Designing a minibinder for bacterial 50S ribosomal protein L17

Target sequence: MRHKRNLSKLGRPTDQRVALVRNQVSKLFEHGYINTTLPRAKAVRSEAEKLITKARRGDLGSIRQCARKLPTKQSLRALLRNVAPALVDKNQGGYTQIAKIKYRRGDGALIVRLSLTDYGT

Starting minibinder: QSSSIDFSGFSLSERLKYARREYKKIVKVVRKLAKKGDYKKAQTYGTENFVLLSLDIFDDIKEEDRKEVRKLLRKLLKKLMRLLRRISQ

Backbone model:
Amino acid sequence: MRHKRNLSKLGRPTDQRVALVRNQVSKLFEHGYINTTLPRAKAVRSEAEKLITKARRGDLGSIRQCARKLPTKQSLRALLRNVAPALVDKNQGGYTQIAKIKYRRGDGALIVRLSLTDYGT
Amino acid sequence: QSSSIDFSGFSLSERLKYARREYKKIVKVVRKLAKKGDYKKAQTYGTENFVLLSLDIFDDIKEEDRKEVRKLLRKLLKKLMRLLRRISQ
């Protein structure tokens, strides 16, 4: 069912979700954390850790891929200058954490804080 | 959006001059790191800061100026990649 929200190959909801996730990844890198729903936090975590791995490779191709996926120059600067260097000694992955905040009124969604583990050390 | 430089009002000449100046700053740091034996840091610094320069230099650019700026960046990138290859042995 979820894979059927195609409106043909044109104007697909998937493109809107990718843009939403990328905007939240940008804010994660710029501020060190975001507050969002648990499902979104998991999606943002997955994308953010992929970008951190690419930035740590440091080759031109990997960095260009990061640039294509981040909507703001500020977030790319934060990734390259602050986030990725702080993780030099770590294995791939494990750069983030999720903590519960509250259940949102209205729909009861679990709101969590997704944060970078070594940001600002 | 994140650039601290306001390029509105820059002539093509001023924009190219800025790009060359920033490139020289990048290379200076790359060579300094390489002299210390920090080859991975030199590579990472060089590529990352060149990409950041390449993003910023197109802010508020006139359509007619884009080709010349791309031409300069392509030339500078080739120089940078040759330098980085020599450093990495």

Every structure and effect described here comes from computer prediction, and none has been measured.

1. Problem: Would a variant with Q1→M and L55→F outcompete the starting design, which is the current lead? Solution: No, it is predicted to lose. Binder Q1 lies in a terminal loop with no lasting target contact. Binder L55, in helix 2, nestles against target K73 and L76, and its backbone hydrogen-bonds to K73. The variant cannot be placed reliably on the target. A rigid aromatic ring may fit poorly where leucine sits, though the two swaps are not separated.

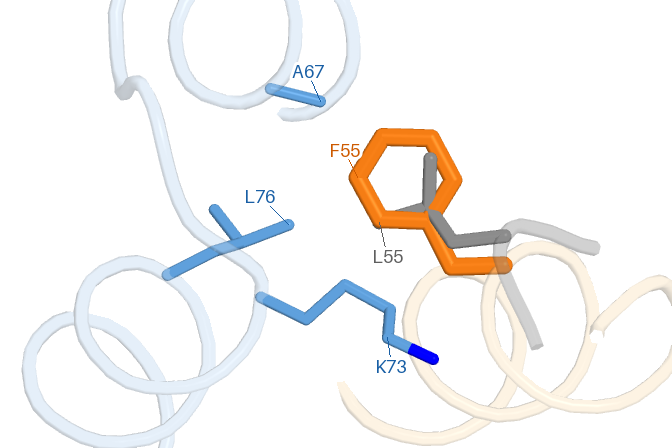
L55→F beside target A67, K73 and L76, with the old side chain gray, the new one orange and target residues blue. These views use one predicted model apiece and draw its polar contacts as dashes; a bond that most other predictions lack is treated as absent in the text.

2. Problem: Are N49→V and D56→S tolerated together without loss of affinity? Solution: No, predicted affinity falls sharply. In helix 2 of the binder, N49 hydrogen-bonds to target R81, and D56 forms salt bridges with target K73 and R77. Valine has no polar side-chain group and serine has no charge, so neither can do the same job. No trustworthy pose emerges, and either swap could be responsible.

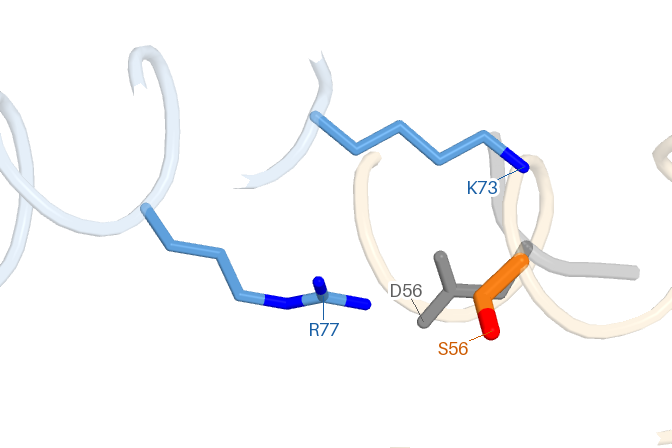
D56→S, overlaid on the earlier pose, with target K73 and R77.

3. Problem: Does D56→Q undermine what the current lead already does well? Solution: Yes, it severely undermines predicted binding. Glutamine can still make hydrogen bonds, but it is longer than aspartate and neutral, so the binder's salt bridges to target K73 and R77 cannot form. The binding mode becomes uncertain. Because this swap comes alone, it shows that position 56 matters in its own right.

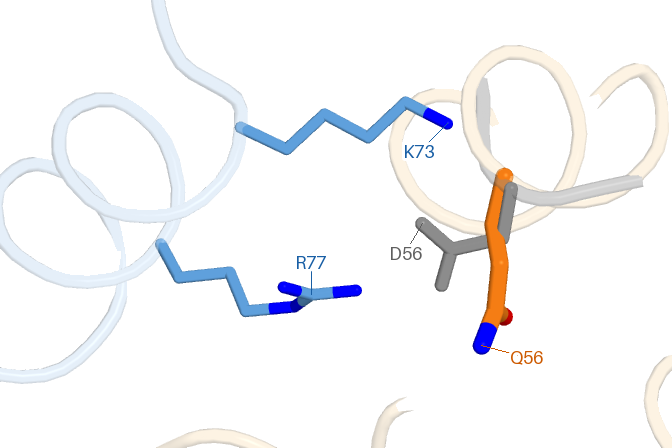
D56→Q, overlaid on the earlier pose, with target K73 and R77.

4. Problem: Would Q1→E strengthen how the binder grips the target? Solution: No, predicted binding stays roughly where it was. Neither glutamine nor glutamate at the binder's N-terminus keeps in touch with the target. The added negative charge seems to offer little without a partner nearby, even against a target so rich in basic residues. The starting design remains the current lead.

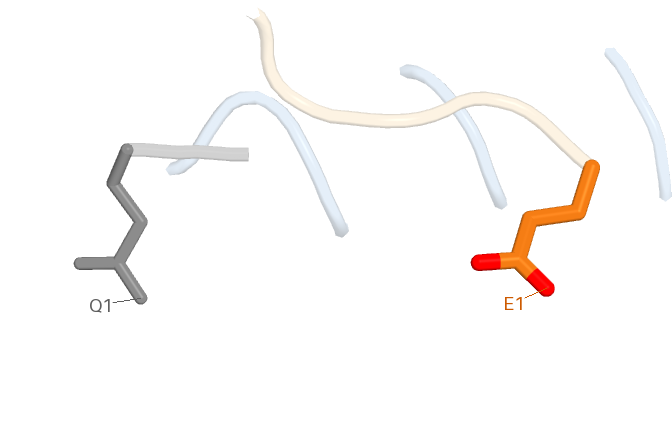
Q1→E, with the old binder overlaid on the new pose and no target residue near enough to show.

5. Problem: What is the net effect on binding of K40→R? Solution: Essentially none is predicted. Binder K40, in helix 2, hydrogen-bonds to the backbone of target R57. Arginine keeps the positive charge but settles into no regular contact. Losing that bond at no evident cost suggests it contributes little, and the swap is not kept.

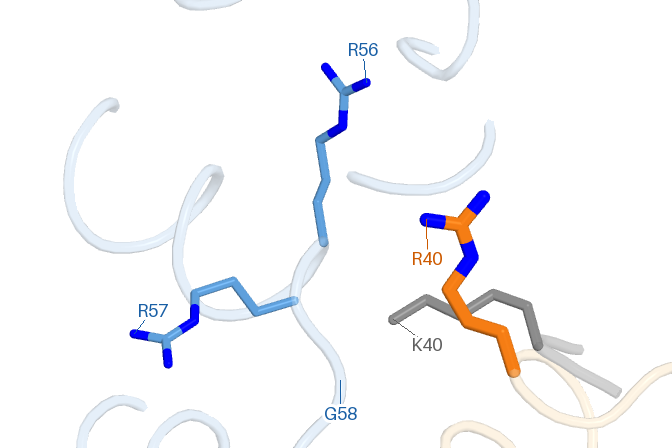
K40→R near target R56, R57 and G58.

6. Problem: Would the D60→N variant outcompete the current lead? Solution: Plausibly not, as they look evenly matched in the prediction. Binder D60 sits in the loop after helix 2 and has no persistent partner on the target, and neither does asparagine. This charge appears dispensable, so the current lead is unchanged.

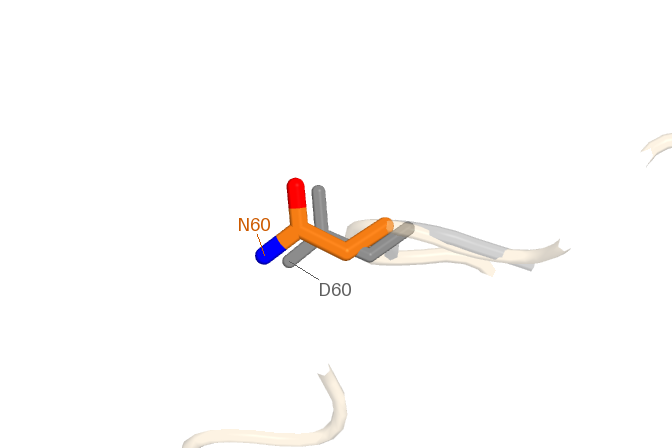
D60→N, with no target residue close enough to be drawn.

7. Problem: Is E48→D tolerated without loss of affinity? Solution: No, affinity is predicted to drop. Although binder E48 is acidic, its role in helix 2 is to lie against the hydrophobic target residues I63 and L80. Aspartate keeps the charge but is a methylene shorter, and the variant has no dependable pose. It probably offers too little reach and nonpolar surface for this patch.

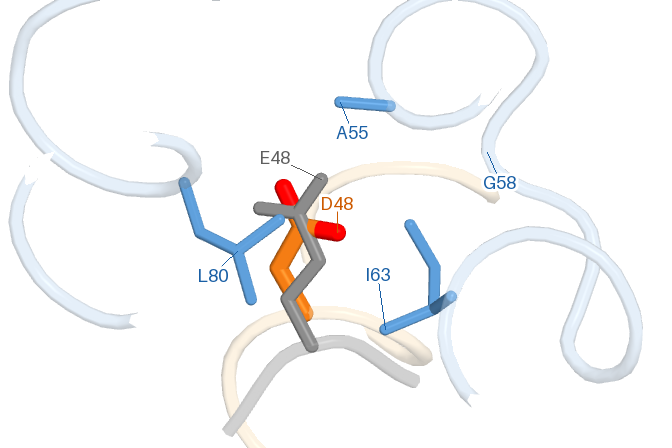
E48→D among target A55, G58, I63 and L80.

8. Problem: Does D56→Y undermine the current lead's hold on the target? Solution: Yes, the predicted loss is large. Tyrosine replaces the binder's small carboxylate with a bulky, neutral ring. Aromatic rings can associate with lysine and arginine, but here that seems no substitute for salt bridges to target K73 and R77. The prediction finds no convincing arrangement of the complex.

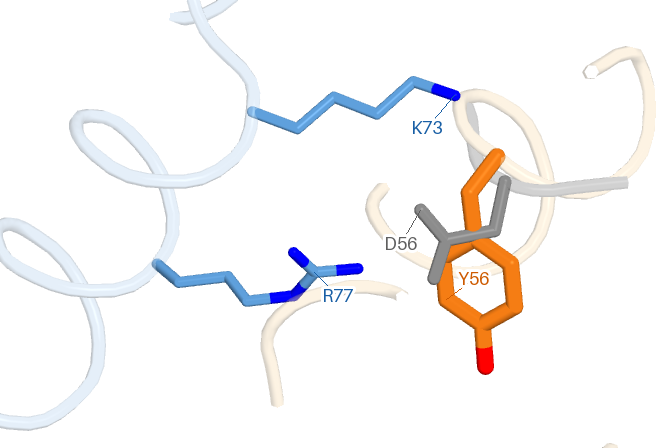
D56→Y, overlaid on the earlier pose, with target K73 and R77.

9. Problem: Would N49→D with L52→M strengthen the binder's grip? Solution: No, the modelled grip weakens. Binder N49 hydrogen-bonds to target R81, while L52, a turn further along helix 2, rests against target R77, L80 and R81. Aspartate could in principle pair with R81, and methionine stays hydrophobic, yet the variant's placement is unreliable. Flexible methionine may fill the site less snugly than branched leucine, but the blame cannot be assigned to either swap.

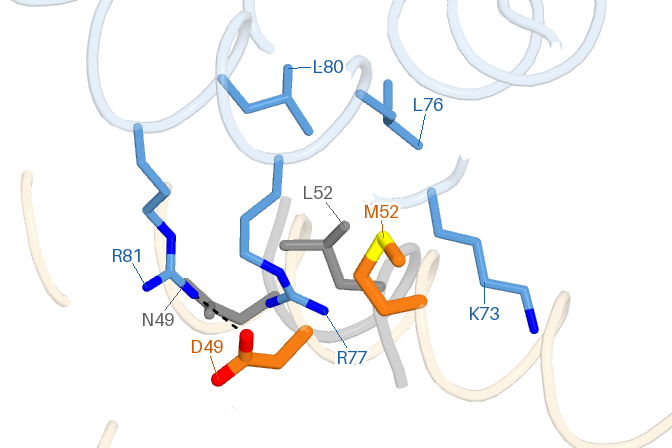
L52→M and N49→D with target K73, L76, R77, L80 and R81.

10. Problem: What is the net effect on binding of D56→N? Solution: A large net loss is predicted. Asparagine nearly matches aspartate in size and shape, yet it too leaves the binder without a well-defined pose. Serine, glutamine, tyrosine and asparagine differ widely, but all lack negative charge. That points to charge pairing with target K73 and R77 as what binder D56 supplies.

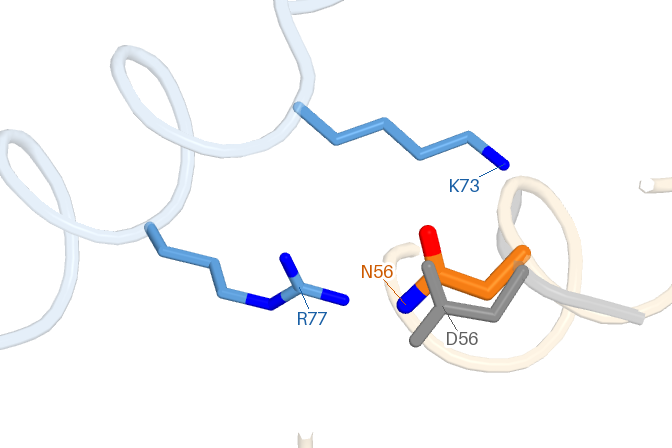
D56→N, overlaid on the earlier pose, with target K73 and R77.

11. Problem: Would the D59→Y variant outcompete the current lead? Solution: No, it is expected to lose by a wide margin. Binder D59, in the loop just past helix 2, makes a salt bridge with target K73. Tyrosine removes the charge and adds bulk, and where the binder sits becomes unclear. The lost salt bridge is a likely cause, though poor fit of the ring could contribute.

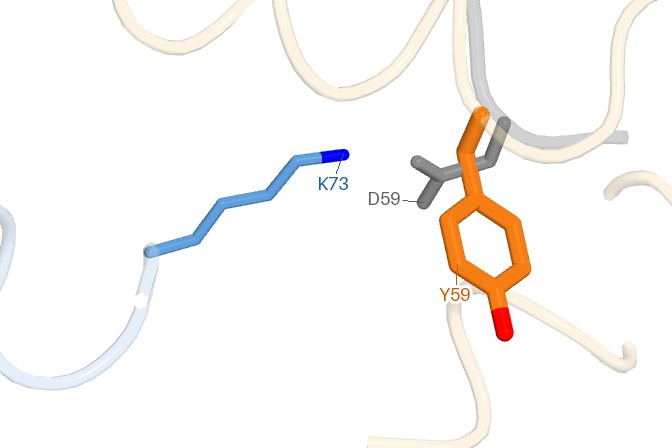
D59→Y, overlaid on the earlier pose, with target K73.

12. Problem: Are T47→M and L52→W tolerated together without loss of affinity? Solution: No, much of the predicted affinity is lost. Binder T47, in helix 2, hydrogen-bonds to the backbone of target G58, and methionine lacks the hydroxyl for this. Tryptophan is far bigger than binder L52 and may crowd target R77, L80 and R81. The variant yields no credible pose, and both swaps are plausible causes.

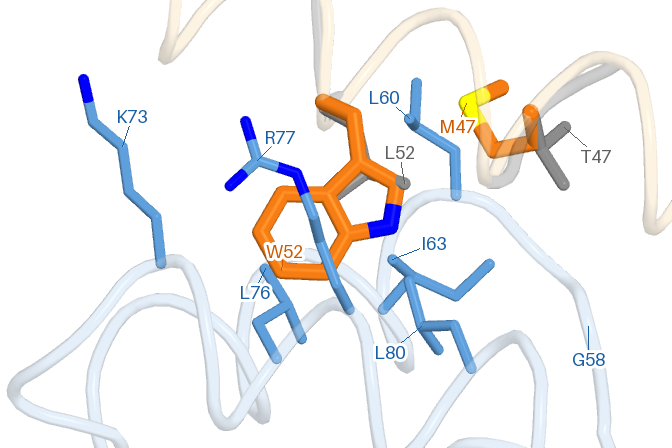
L52→W and T47→M, overlaid on the earlier pose, with target G58, L60, I63, K73, L76, R77 and L80.

13. Problem: Does combining S2→A with K40→R undermine the current lead? Solution: No, the variant is predicted to keep pace. Binder position 2, in the terminal loop, stays clear of the target as either serine or alanine. Arginine at binder position 40 again gives up the hydrogen bond to the backbone of target R57 without evident penalty. Neither swap is carried forward.

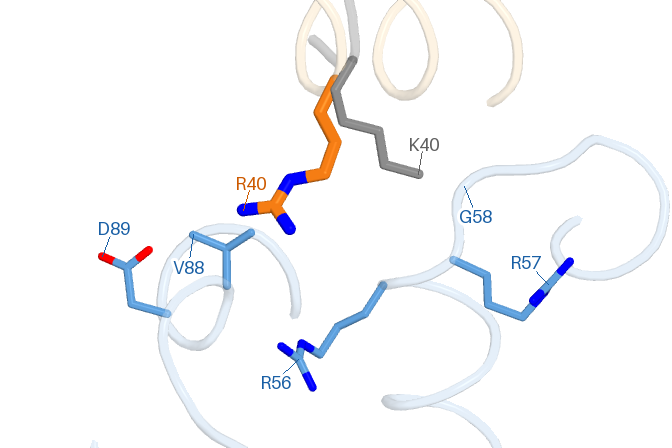
K40→R near target R56, R57, G58, V88 and D89.

14. Problem: Would E48→W strengthen how the binder grips the target? Solution: Yes, it greatly strengthens predicted binding. Where glutamate touched target I63 and L80, tryptophan spreads across target A55, L80, A84 and P85 and hydrogen-bonds to the A55 backbone. Binder T47 also gains packing against target G58 and L60. The indole seems well suited to a broad hydrophobic patch with a backbone carbonyl available for its NH, which also fits the poorer showing of short aspartate. This variant becomes the current lead.

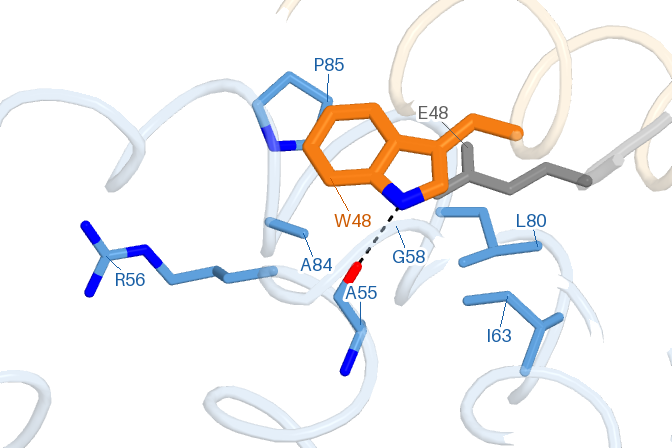
E48→W among target A55, R56, G58, I63, L80, A84 and P85.

15. Problem: What is the net effect on binding of adding L55→N and F58→N to the current lead? Solution: The prediction is a heavy net loss. Asparagine at binder position 55 keeps the backbone hydrogen bond to target K73 but loses leucine's packing against target K73, L76 and R77. Binder position 58, at the end of helix 2, makes no sustained target contact either way. Elsewhere, binder W48, N49 and L52 gain contacts with target I63, R81 and L76 respectively, while binder T44, T47 and V51 lose packing against target G58, L60 and L80. Losing leucine's nonpolar surface is a likely explanation, though removing F58 could also disturb the binder's fold.

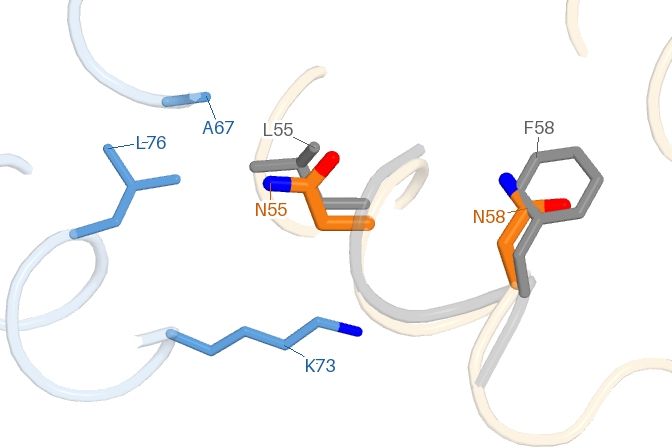
L55→N and F58→N, with the old binder overlaid on the new pose, near target A67, K73 and L76.

16. Problem: Would a variant with T44→Q and F58→M outcompete the current lead? Solution: Yes, it is predicted to come out ahead. Binder T44, in helix 2, leans on target G58, whereas the longer glutamine hydrogen-bonds to the backbone of target R56. Binder M58 only grazes target K73, and the backbone hydrogen bond of binder L55 shifts from target K73 to R77. The new glutamine bond may account for the gain, but neither swap is tested alone. Both join W48 in the current lead.

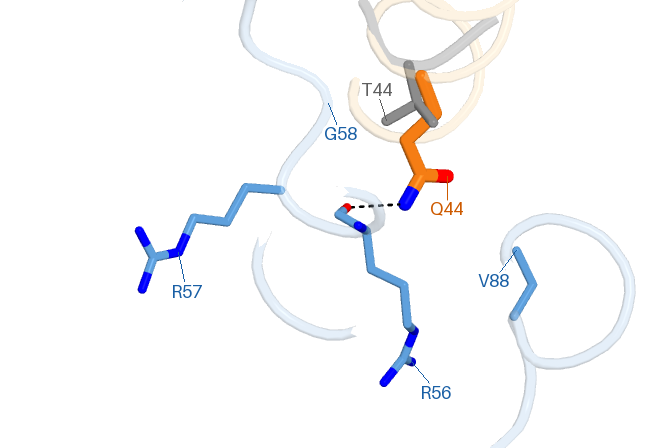
T44→Q near target R56, R57, G58 and V88.

17. Problem: Is L52→F tolerated without loss of affinity? Solution: No, predicted affinity drops steeply. Binder L52 fits against target R77, L80 and R81, and with phenylalanine there the complex has no reliable geometry. This lone swap shows that being hydrophobic is not enough. Together with the methionine and tryptophan variants, it suggests a site that prefers leucine's compact, branched shape. The swap is dropped.

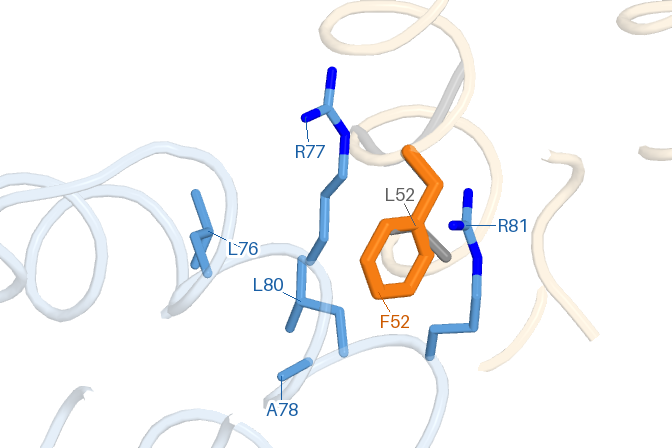
L52→F, overlaid on the earlier pose, with target L76, R77, A78, L80 and R81.

The best design overall is variant 16, which carries T44→Q, E48→W and F58→M. It has a confidently modelled interface and is predicted to bind far better than the start.

Final minibinder: QSSSIDFSGFSLSERLKYARREYKKIVKVVRKLAKKGDYKKAQQYGTWNFVLLSLDIMDDIKEEDRKEVRKLLRKLLKKLMRLLRRISQ

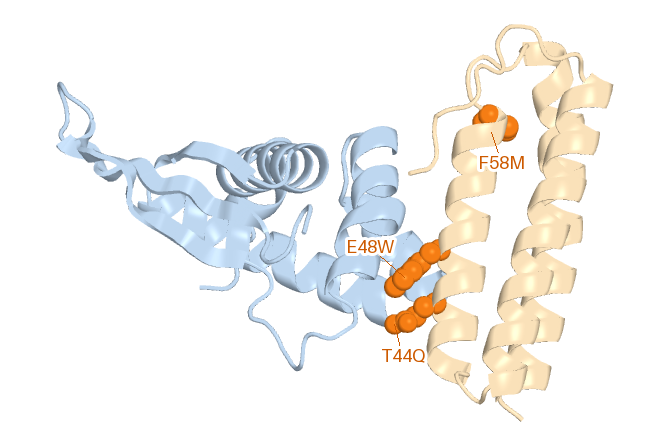
The final complex, with the target pale blue, the binder pale orange and side chains that differ from the start as orange spheres.

What does this target want from a binder? The predictions favor an interface carried by helix 2 and the loop after it. Binder position 48 does best with tryptophan, which in the final design covers target A55, I63, L80, A84, P85 and V88 and hydrogen-bonds to the A55 backbone. Leucines at binder positions 52 and 55 suit the target helix running from K73 to R81. Binder D56 and D59 supply negative charge, with D56 finally pairing with target R77 and R81, and D59 with R77. Polar binder residues Q44 and T47 meet the backbone of target R56 and G58, although their individual value is untested.

The predictions argue against neutral residues at binder position 56, tyrosine at 59, a shorter acid at 48 and aromatic bulk at 52. Replacing L55 also looks risky, though it was only changed alongside other swaps. The swaps tried at binder positions 1, 2, 40 and 60 appear to offer little either way.